The starting design is a nanobody that lies against a C-type lectin domain-containing protein from oysters (Ostreidae), mainly through its CDR3 loop.

Target sequence: MIRIFCFVVLVTVASTERACDNGWLPYNNHCYWLSPSPLSFNNAVDICSKKGSNLIEIKDAAEEKWVFLQSRIRRYKTFWIGLTDVVNQNEYVYSSSGTKPIYTNWDKGQPQIGTKEDCAALPIDRKKWHDYPCSSKLQYICRKPANHYV

Starting nanobody: QVQLVESGGGLVQAGGSLRLSCAASGRTSSLKTMGWFRQAPGKERESVAAISLSDGSTHYADSVKGRFTISRDNSKNTVYLQMNSLKPEDTAVYYCAAALVGLAFRERFFQYWGQGTQVTVSS

Co-folded model of the target and the binder:
Amino acid sequence: MIRIFCFVVLVTVASTERACDNGWLPYNNHCYWLSPSPLSFNNAVDICSKKGSNLIEIKDAAEEKWVFLQSRIRRYKTFWIGLTDVVNQNEYVYSSSGTKPIYTNWDKGQPQIGTKEDCAALPIDRKKWHDYPCSSKLQYICRKPANHYV
Amino acid sequence: QVQLVESGGGLVQAGGSLRLSCAASGRTSSLKTMGWFRQAPGKERESVAAISLSDGSTHYADSVKGRFTISRDNSKNTVYLQMNSLKPEDTAVYYCAAALVGLAFRERFFQYWGQGTQVTVSS
């Protein structure tokens, strides 16, 4: 009995202790990596893809609040979110799937009417989404499922 | 790195058909869209067709709807553009492209490009 209990504890600790890789923050069965330096939208998507992840797609207010706090701790000014109008101008969809978001948090008058600002971001001082030129260099956040879900 | 290689271009008479192929190699597992663009002499490159590699949904330029069909093979590493009822205005270099975002159509969201294949439609 004691040896079986110790074995289960060791396996459980080894299995669950590293839900996220070093440098990734755990939240709600996902792992988040906050960039140390800014990139254009496409380059940010590429880096997140190379990390086996996606650029963050904010699904609800609770996730947004948590991510916002993490970004503010790291003194971000603005960070990319995974929304673009990749097919039709001004029709924003999730960058990973092309599906329309249910949760949105656009600032008043956003997204701006105009052809140059096709990528969504969250300015910390506004707390609400704005569109930006995709060539802008902004901080970004990658998200992936937690490592352990076997 | 992703490498894209087009094939199937050539000369065809108006009203004819061609099928273009694009083979992707390298780190293809991260690709979410493949598509076709074209550039006629003296004109800007334009989007033609795109297909989502996740769910197979498609998008077409208005100028080619009903005439062109984009498709993919079961491996998801090769896409095709079936071009029917070709017109002289379809004459262009056709480029295969790939994106890391889902169902992209606008050029700025495509990061990987092939070298192009010439399609010439004679009247």
């Amino acid at each position: 009995m004691i040896r079986i209990f110790c074995f289960v504890v060791l396996v459980t600790v080894a299995s669950t202790e590293r839900a996220c890789d070093n440098g990734w923050l755990p939240y709600n069965n996902h792992c988040y990596w906050l960039s140390p330096s800014p990139l254009s939208f496409n380059n940010a998507v590429d880096i997140c893809s190379k990390k086996g992840s996606n650029l963050i797609e904010i699904k609800d207010a609770a996730e947004e609040k948590w991510v916002f706090l993490q970004s503010r701790i790291r003194r971000y000014k603005t960070f990319w979110i995974g929304l673009t109008d990749v097919v039709n101008q001004n029709e924003y969809v999730y960058s990973s799937s092309g599906t329309k978001p249910i949760y949105t948090n656009w600032d008043k008058g956003q997204p701006q009417i105009g052809t140059k600002e096709d990528c969504a971001a969250l300015p910390i001082d506004r707390k609400k989404w704005h569109d930006y030129p995709c060539s802008s260099k902004l901080q970004y956040i990658c998200r992936k499922p937690a490592n352990h879900y076997v | 790195q992703v490498q894209l290689v087009e094939s199937g271009g050539g000369l065809v008479q108006a009203g004819g058909s061609l099928r273009l192929s694009c083979a992707a190699s390298g780190r293809t597992s991260s690709l979410k869209t493949m598509g076709w663009f074209r550039q006629a002499p003296g004109k800007e490159r334009e989007s033609v067709a795109a297909i989502s590699l996740s769910d197979g949904s498609t998008h077409y330029a208005d100028s080619v709807k009903g005439r062109f069909t984009i498709s993919r093979d079961n491996s998801k590493n090769t896409v095709y553009l079936q071009m029917n009822s070709l017109k002289p205005e379809d004459t262009a270099v056709y480029y295969c492209a790939a994106a890391l975002v889902g169902l992209a159509f606008r050029e700025r969201f495509f990061q990987y490009w092939g070298q192009g294949t010439q399609v010439t439609v004679s009247s």

Residues are numbered sequentially along each chain, not by an antibody scheme. The binder's Leu100, Val101 and Gln111 meet a target helix bearing Asn42, Val45 and Asp46. Its Phe105, Arg106 and Phe109 engage the target loop from Thr84 to Gln89, and its Arg106 and Arg108 form salt bridges to target aspartates. All structures and effects on binding described here come from computation, not experiment. Each mutant is made from, and compared with, the best design so far, called the template.

The first mutant is L100H/F109Y. Binder Leu100 rests on target Val45 and Asp46, and binder Phe109 on target Thr84, Asp85, Val86 and Cys134. The predicted effect is a looser hold on the target. No reliable pose emerges, so contacts cannot show which replacement is responsible.

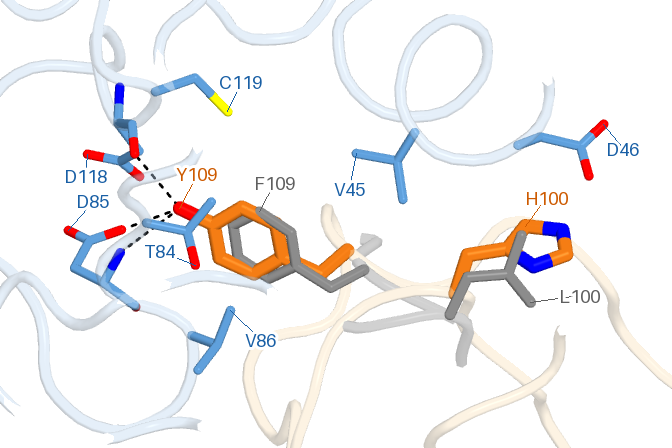
L100H/F109Y near target Val45, Asp46 and Thr84 to Val86, with old side chains in gray, new ones in orange and target residues in blue. Throughout, dashed lines are the polar contacts of just the one model drawn; the text counts only contacts that most of the models share.

L100H alone puts an imidazole in place of the leucine touching target Val45 and Asp46. It leaves the nanobody a weaker predicted binder, again without a dependable pose. In this template, histidine is enough to do harm by itself.

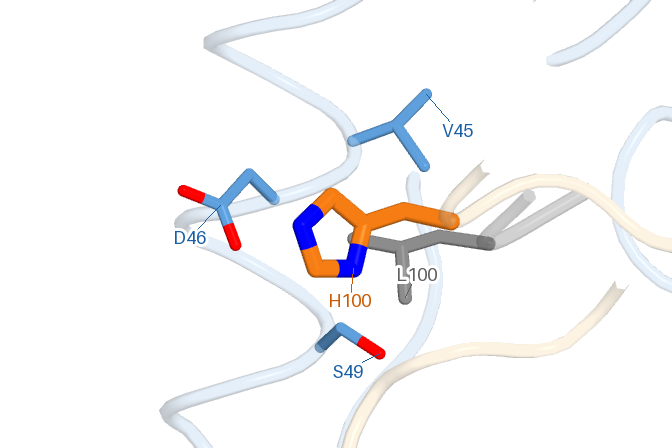
L100H beside target Val45, Asp46 and Ser49.

R108V/F109Y pairs the tyrosine replacement, facing target Thr84 to Val86, with removal of an arginine that forms a salt bridge to target Asp118. With both in place, predicted binding is stronger, and this mutant becomes the template. Val108 keeps the backbone hydrogen bond to target Asn42 and lies against target Glu117 and Cys134. Tyr109 hydrogen-bonds to target Asp85 and reaches target Phe41 and Cys119. The new contacts apparently outweigh the lost salt bridges to Asp118, though neither replacement can be credited alone.

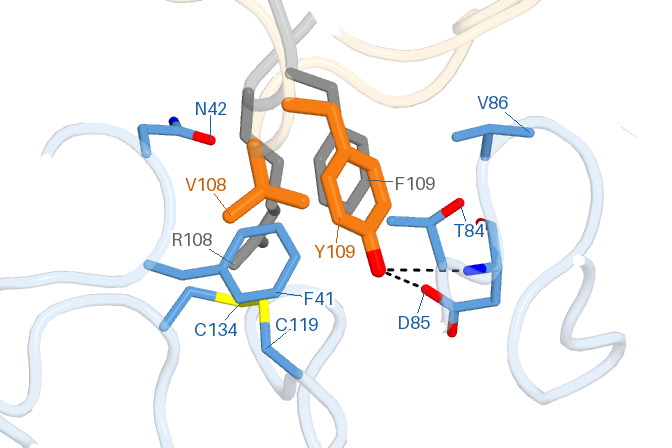
R108V/F109Y among target Phe41, Asn42, Asp85, Cys119 and Cys134.

L100N/Y109F replaces the leucine on target Val45 and Asp46 and removes the hydroxyl from the tyrosine bonded to target Asp85. The modelled hold loosens. Asn100 gains a hydrogen bond to target Asp46, but this may not repay the loss of leucine's packing and tyrosine's bonds together.

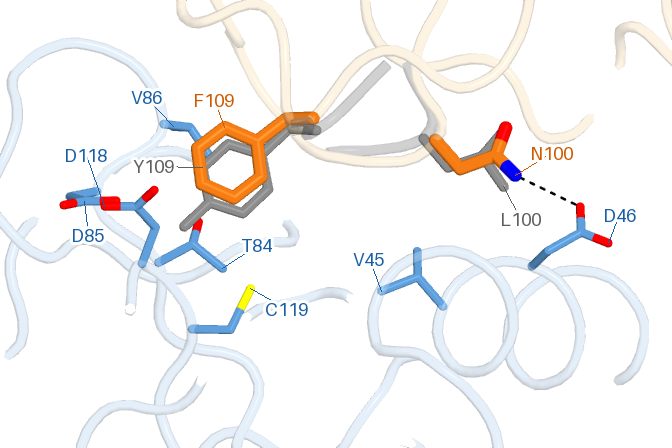
L100N/Y109F near target Val45, Asp46 and Thr84 to Val86.

Y109L exchanges the ring lying among target Phe41, Asp85 and Cys119 for a smaller aliphatic group. It leaves an equally good binder by prediction, and the template keeps tyrosine. Leu109 touches only target Thr84 and Val86, while binder Arg106 trades its salt bridge with target Asp85 for a hydrogen bond to target Asn88. Tyrosine's hydrogen bonds thus seem dispensable when hydrophobic packing remains and a neighbor can adjust.

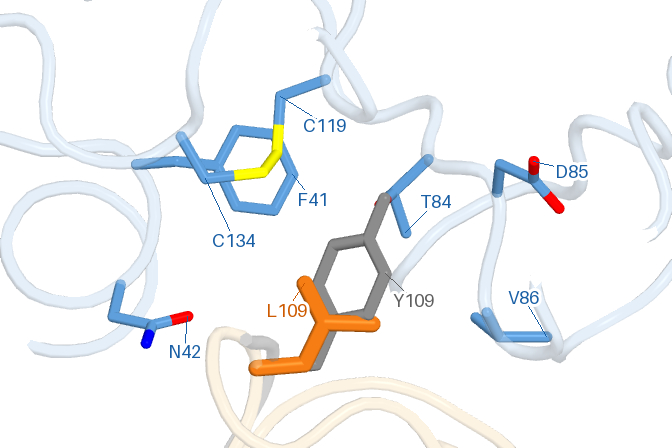
Y109L among target Phe41, Thr84, Asp85, Val86 and Cys119.

F110R alters a phenylalanine that only grazes target Asn42. With arginine in place, computed binding is far weaker than for the template, and the nanobody cannot be placed with confidence. So slight a contact does not explain the loss; the ring may instead support the shape of CDR3.

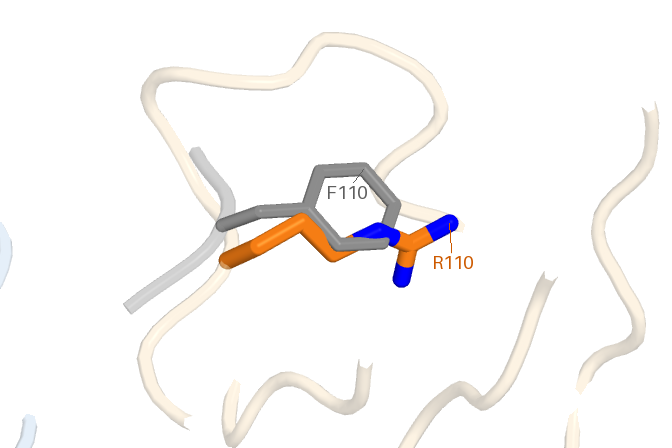
F110R, with no target residue close enough to be drawn.

Y109R puts a positive charge where tyrosine bonds to target Asp85 and presses against target Phe41 and Val86. The predicted hold is far looser, with no credible pose. Despite the nearby aspartate, the site probably shields a side chain from water too much to suit a charge.

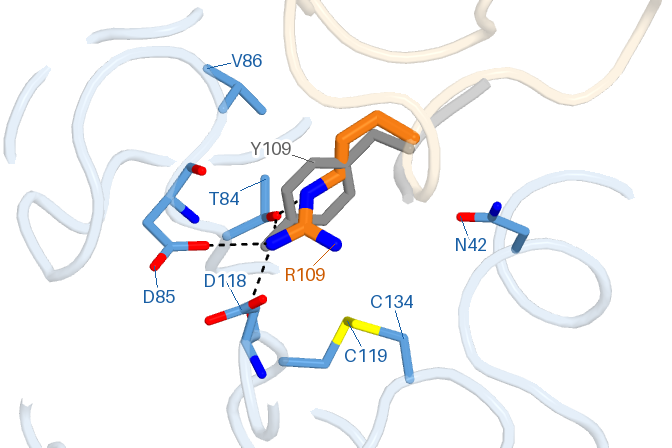
Y109R near target Thr84, Asp85, Val86 and Asp118.

K32R, in CDR1, replaces a lysine that now only brushes target Asn54 and Ser96. The nanobody is expected to bind equally well, and the template stands. Arg32 hydrogen-bonds to target Asn54 and the backbone of Ser96, but such bonds may gain little over those made with water.

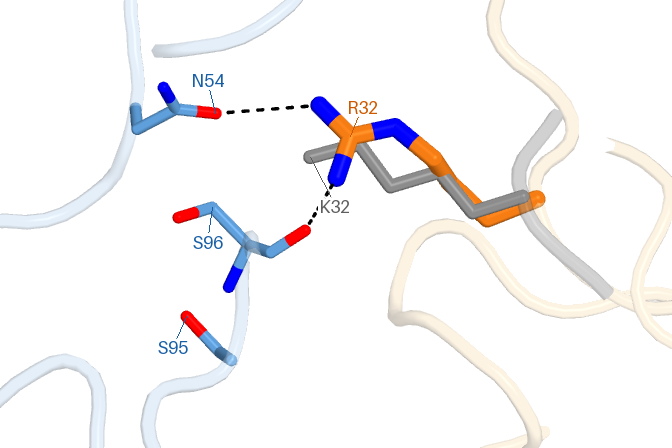
K32R beside target Asn54, Ser95 and Ser96.

V101N/F105W changes a valine seated on target Val45 and Ser95, and a phenylalanine that covers target Val87 and pairs its backbone with target Val86. With both replacements, predicted binding is much weaker and the pose is uncertain. A polar amide against Val45 or an oversized indole could be the cause; the pair does not distinguish them.

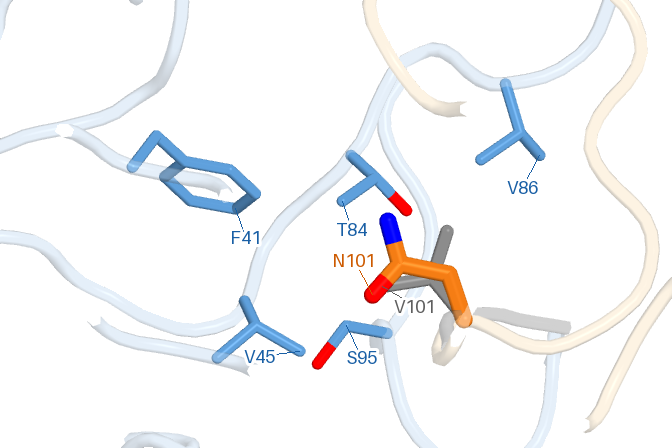
V101N, overlaid on the template's pose, near target Phe41, Val45 and Ser95.

K32T shortens the lysine in light contact with target Asn54 and Ser96 and removes its charge. The computed hold is far looser, and there is no trustworthy pose to explain why. Since arginine is tolerated, the position may need length or positive charge, or may accommodate a branched side chain poorly.

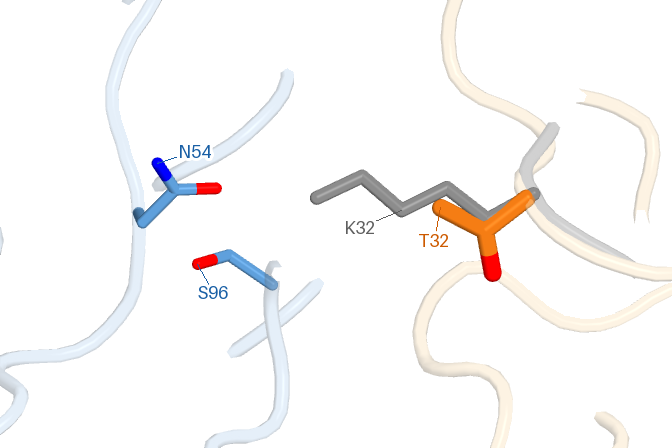
K32T, overlaid on the template's pose, near target Asn54 and Ser96.

L103F enlarges a leucine that scarcely reaches target Val86 and Val87. It yields a stronger predicted binder and is carried forward. Phe103 lies against target Val86, and its backbone hydrogen-bonds to target Thr84. The broader ring plausibly seats this part of CDR3 more closely on the target loop.

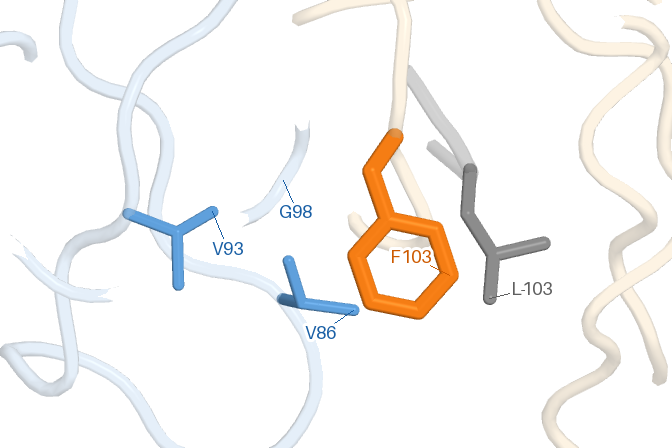
L103F beside target Val86, Val93 and Gly98.

F103D/Y109D substitutes carboxylates for the ring on target Val86 and the ring bonded to target Asp85. With these in place, modelled binding is far weaker than for the template, and no convincing pose is found. Lost nonpolar surface and repulsion from Asp85 are both likely contributors.

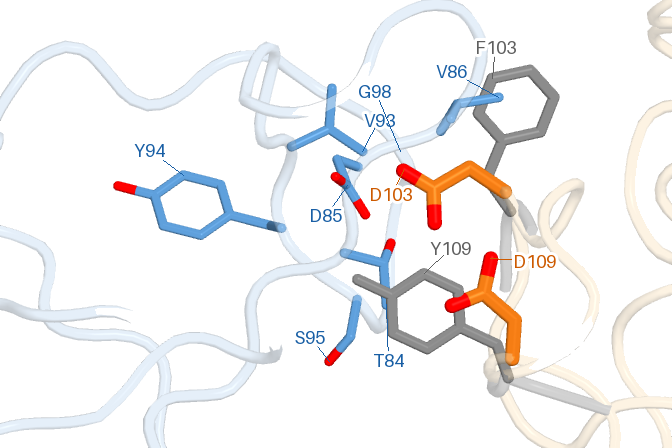
F103D/Y109D, overlaid on the template's pose, near target Thr84 to Val86 and Val93 to Ser95.

G102Q/Q111D replaces a glycine whose backbone bonds to that of target Ser95, and a glutamine resting on target Asn42. The predicted hold tightens, making this the new template. Asp111 adds a hydrogen bond to Asn42, whereas Gln102 loses the backbone bond and hardly meets the target. In CDR1, binder Ser30 now bonds to target Asp46 and Lys50, and binder Lys32 to target Ser49, while binder Arg27 gives up a salt bridge to target Asp46. The gain may come partly from this rearrangement along the helix and cannot be assigned to either replacement.

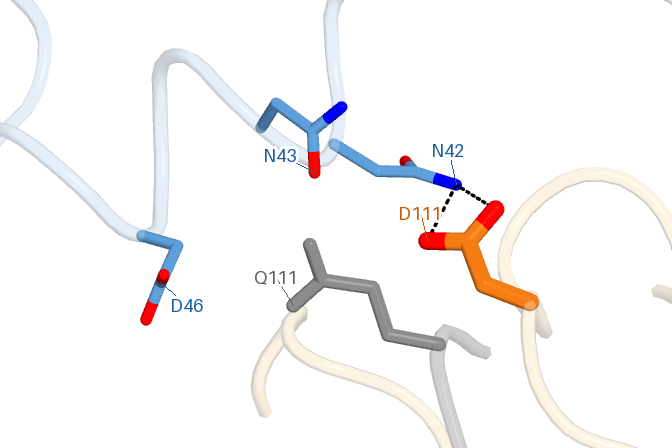
Q111D beside target Asn42, Asn43 and Asp46.

V108S makes the side chain against target Glu117 and Cys134 smaller and polar. It leaves the nanobody a weaker predicted binder. Ser108 retains the backbone bond to target Asn42 but loses the packing, which suggests that valine's methyl groups contribute in their own right.

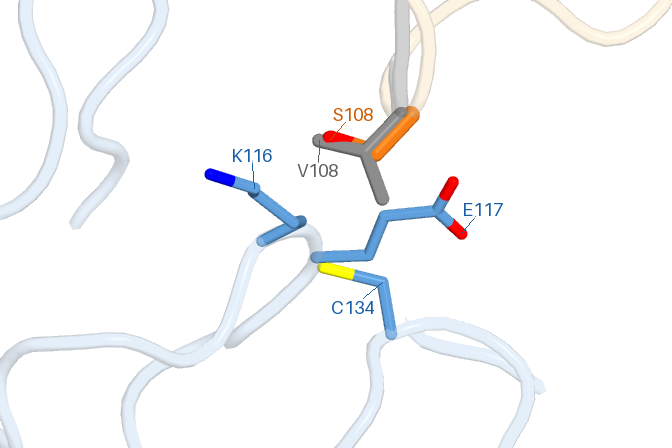
V108S near target Lys116, Glu117 and Cys134.

Q102Y places a ring where glutamine skims target Val86, Ser95 and Ser96. With tyrosine in place, computed binding is about the same, so glutamine stays. Tyr102 hydrogen-bonds to target Ser49 and leans on target Ser95; the contacts do not explain why this brings no gain.

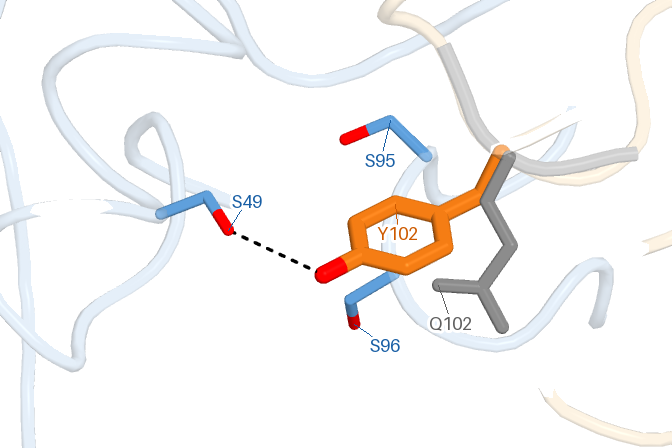
Q102Y near target Ser49, Ser95 and Ser96.

L100H returns in a template where the leucine rests only on target Asp46. The predicted hold is tighter, and the replacement is kept. His100 preserves that packing and adds a hydrogen bond to Asp46, although binder Ser30 loses its bond to target Lys50. The same replacement is unfavorable in the starting design, so the intervening changes probably position the imidazole where it can use the carboxylate.

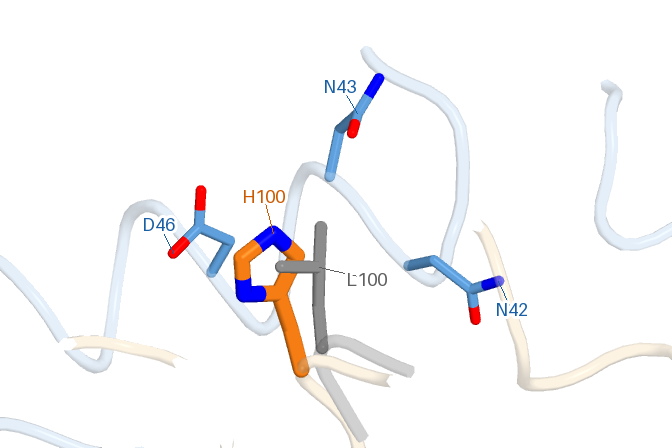
L100H beside target Asn42, Asn43 and Asp46.

A104L adds bulk to an alanine in marginal contact with target Val86. It leaves a far weaker binder by prediction, with no well-defined pose. There may be too little room for leucine beside the stretch where binder and target backbones pair.

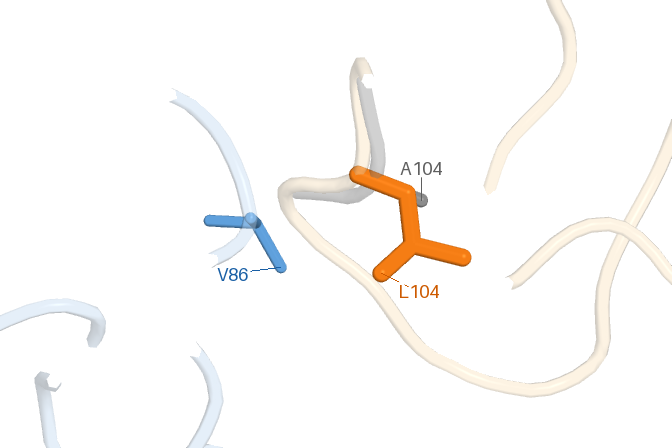
A104L, overlaid on the template's pose, next to target Val86.

Q102L/V108A replaces the glutamine lightly touching target Val86, Ser95 and Ser96, and trims the valine on target Glu117 and Cys134. With both in place, predicted binding is far weaker than for the template. Leu102 contacts target Ser96, while Ala108 keeps only its backbone bond to target Asn42. The lost packing echoes V108S, although leucine may share the blame.

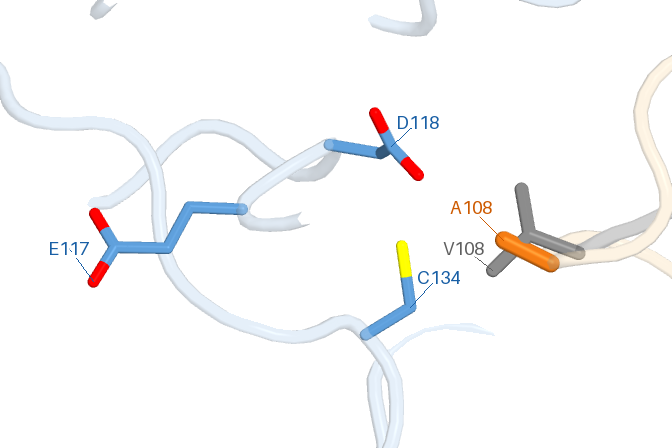
V108A near target Glu117, Asp118 and Cys134.

The best design overall carries L100H/G102Q/L103F/R108V/F109Y/Q111D. It is predicted to bind far more strongly than the starting nanobody, and its interface is modelled with confidence.

Final sequence: QVQLVESGGGLVQAGGSLRLSCAASGRTSSLKTMGWFRQAPGKERESVAAISLSDGSTHYADSVKGRFTISRDNSKNTVYLQMNSLKPEDTAVYYCAAAHVQFAFREVYFDYWGQGTQVTVSS

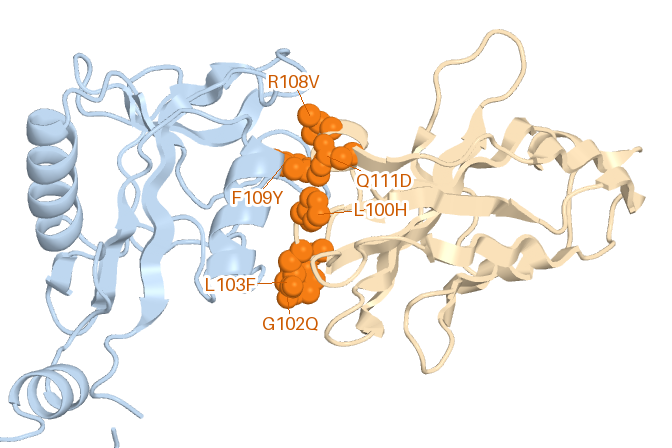
The whole final complex, with the target in pale blue, the binder in pale orange and side chains that differ from the start as orange spheres.

The predictions favor a binder that grips both the target's Thr84 to Gln89 loop and its helix. On the loop, binder Phe105 and Arg106 pair their backbones with target Val86, and Arg106 forms a salt bridge to target Asp85. Binder position 109 suits a sizeable uncharged residue such as tyrosine or leucine, and 108 a nonpolar one such as valine that reaches target Glu117 and Cys134. Binder position 103 favors phenylalanine, which in the final model lies on target Ser97 and Gly98. On the helix, binder Val101 covers target Val45, while binder Asp111 and His100 bond to target Asn42 and Asp46 respectively, the histidine helping only in the later template. Binder position 102 accepts glutamine or tyrosine.

Within the binder, the predictions favor keeping lysine or arginine at 32, alanine at 104 and phenylalanine at 110, however modest their contacts appear. They argue against charge at 109, a small side chain at 108, and the paired replacements that make Val101 or Phe103 polar.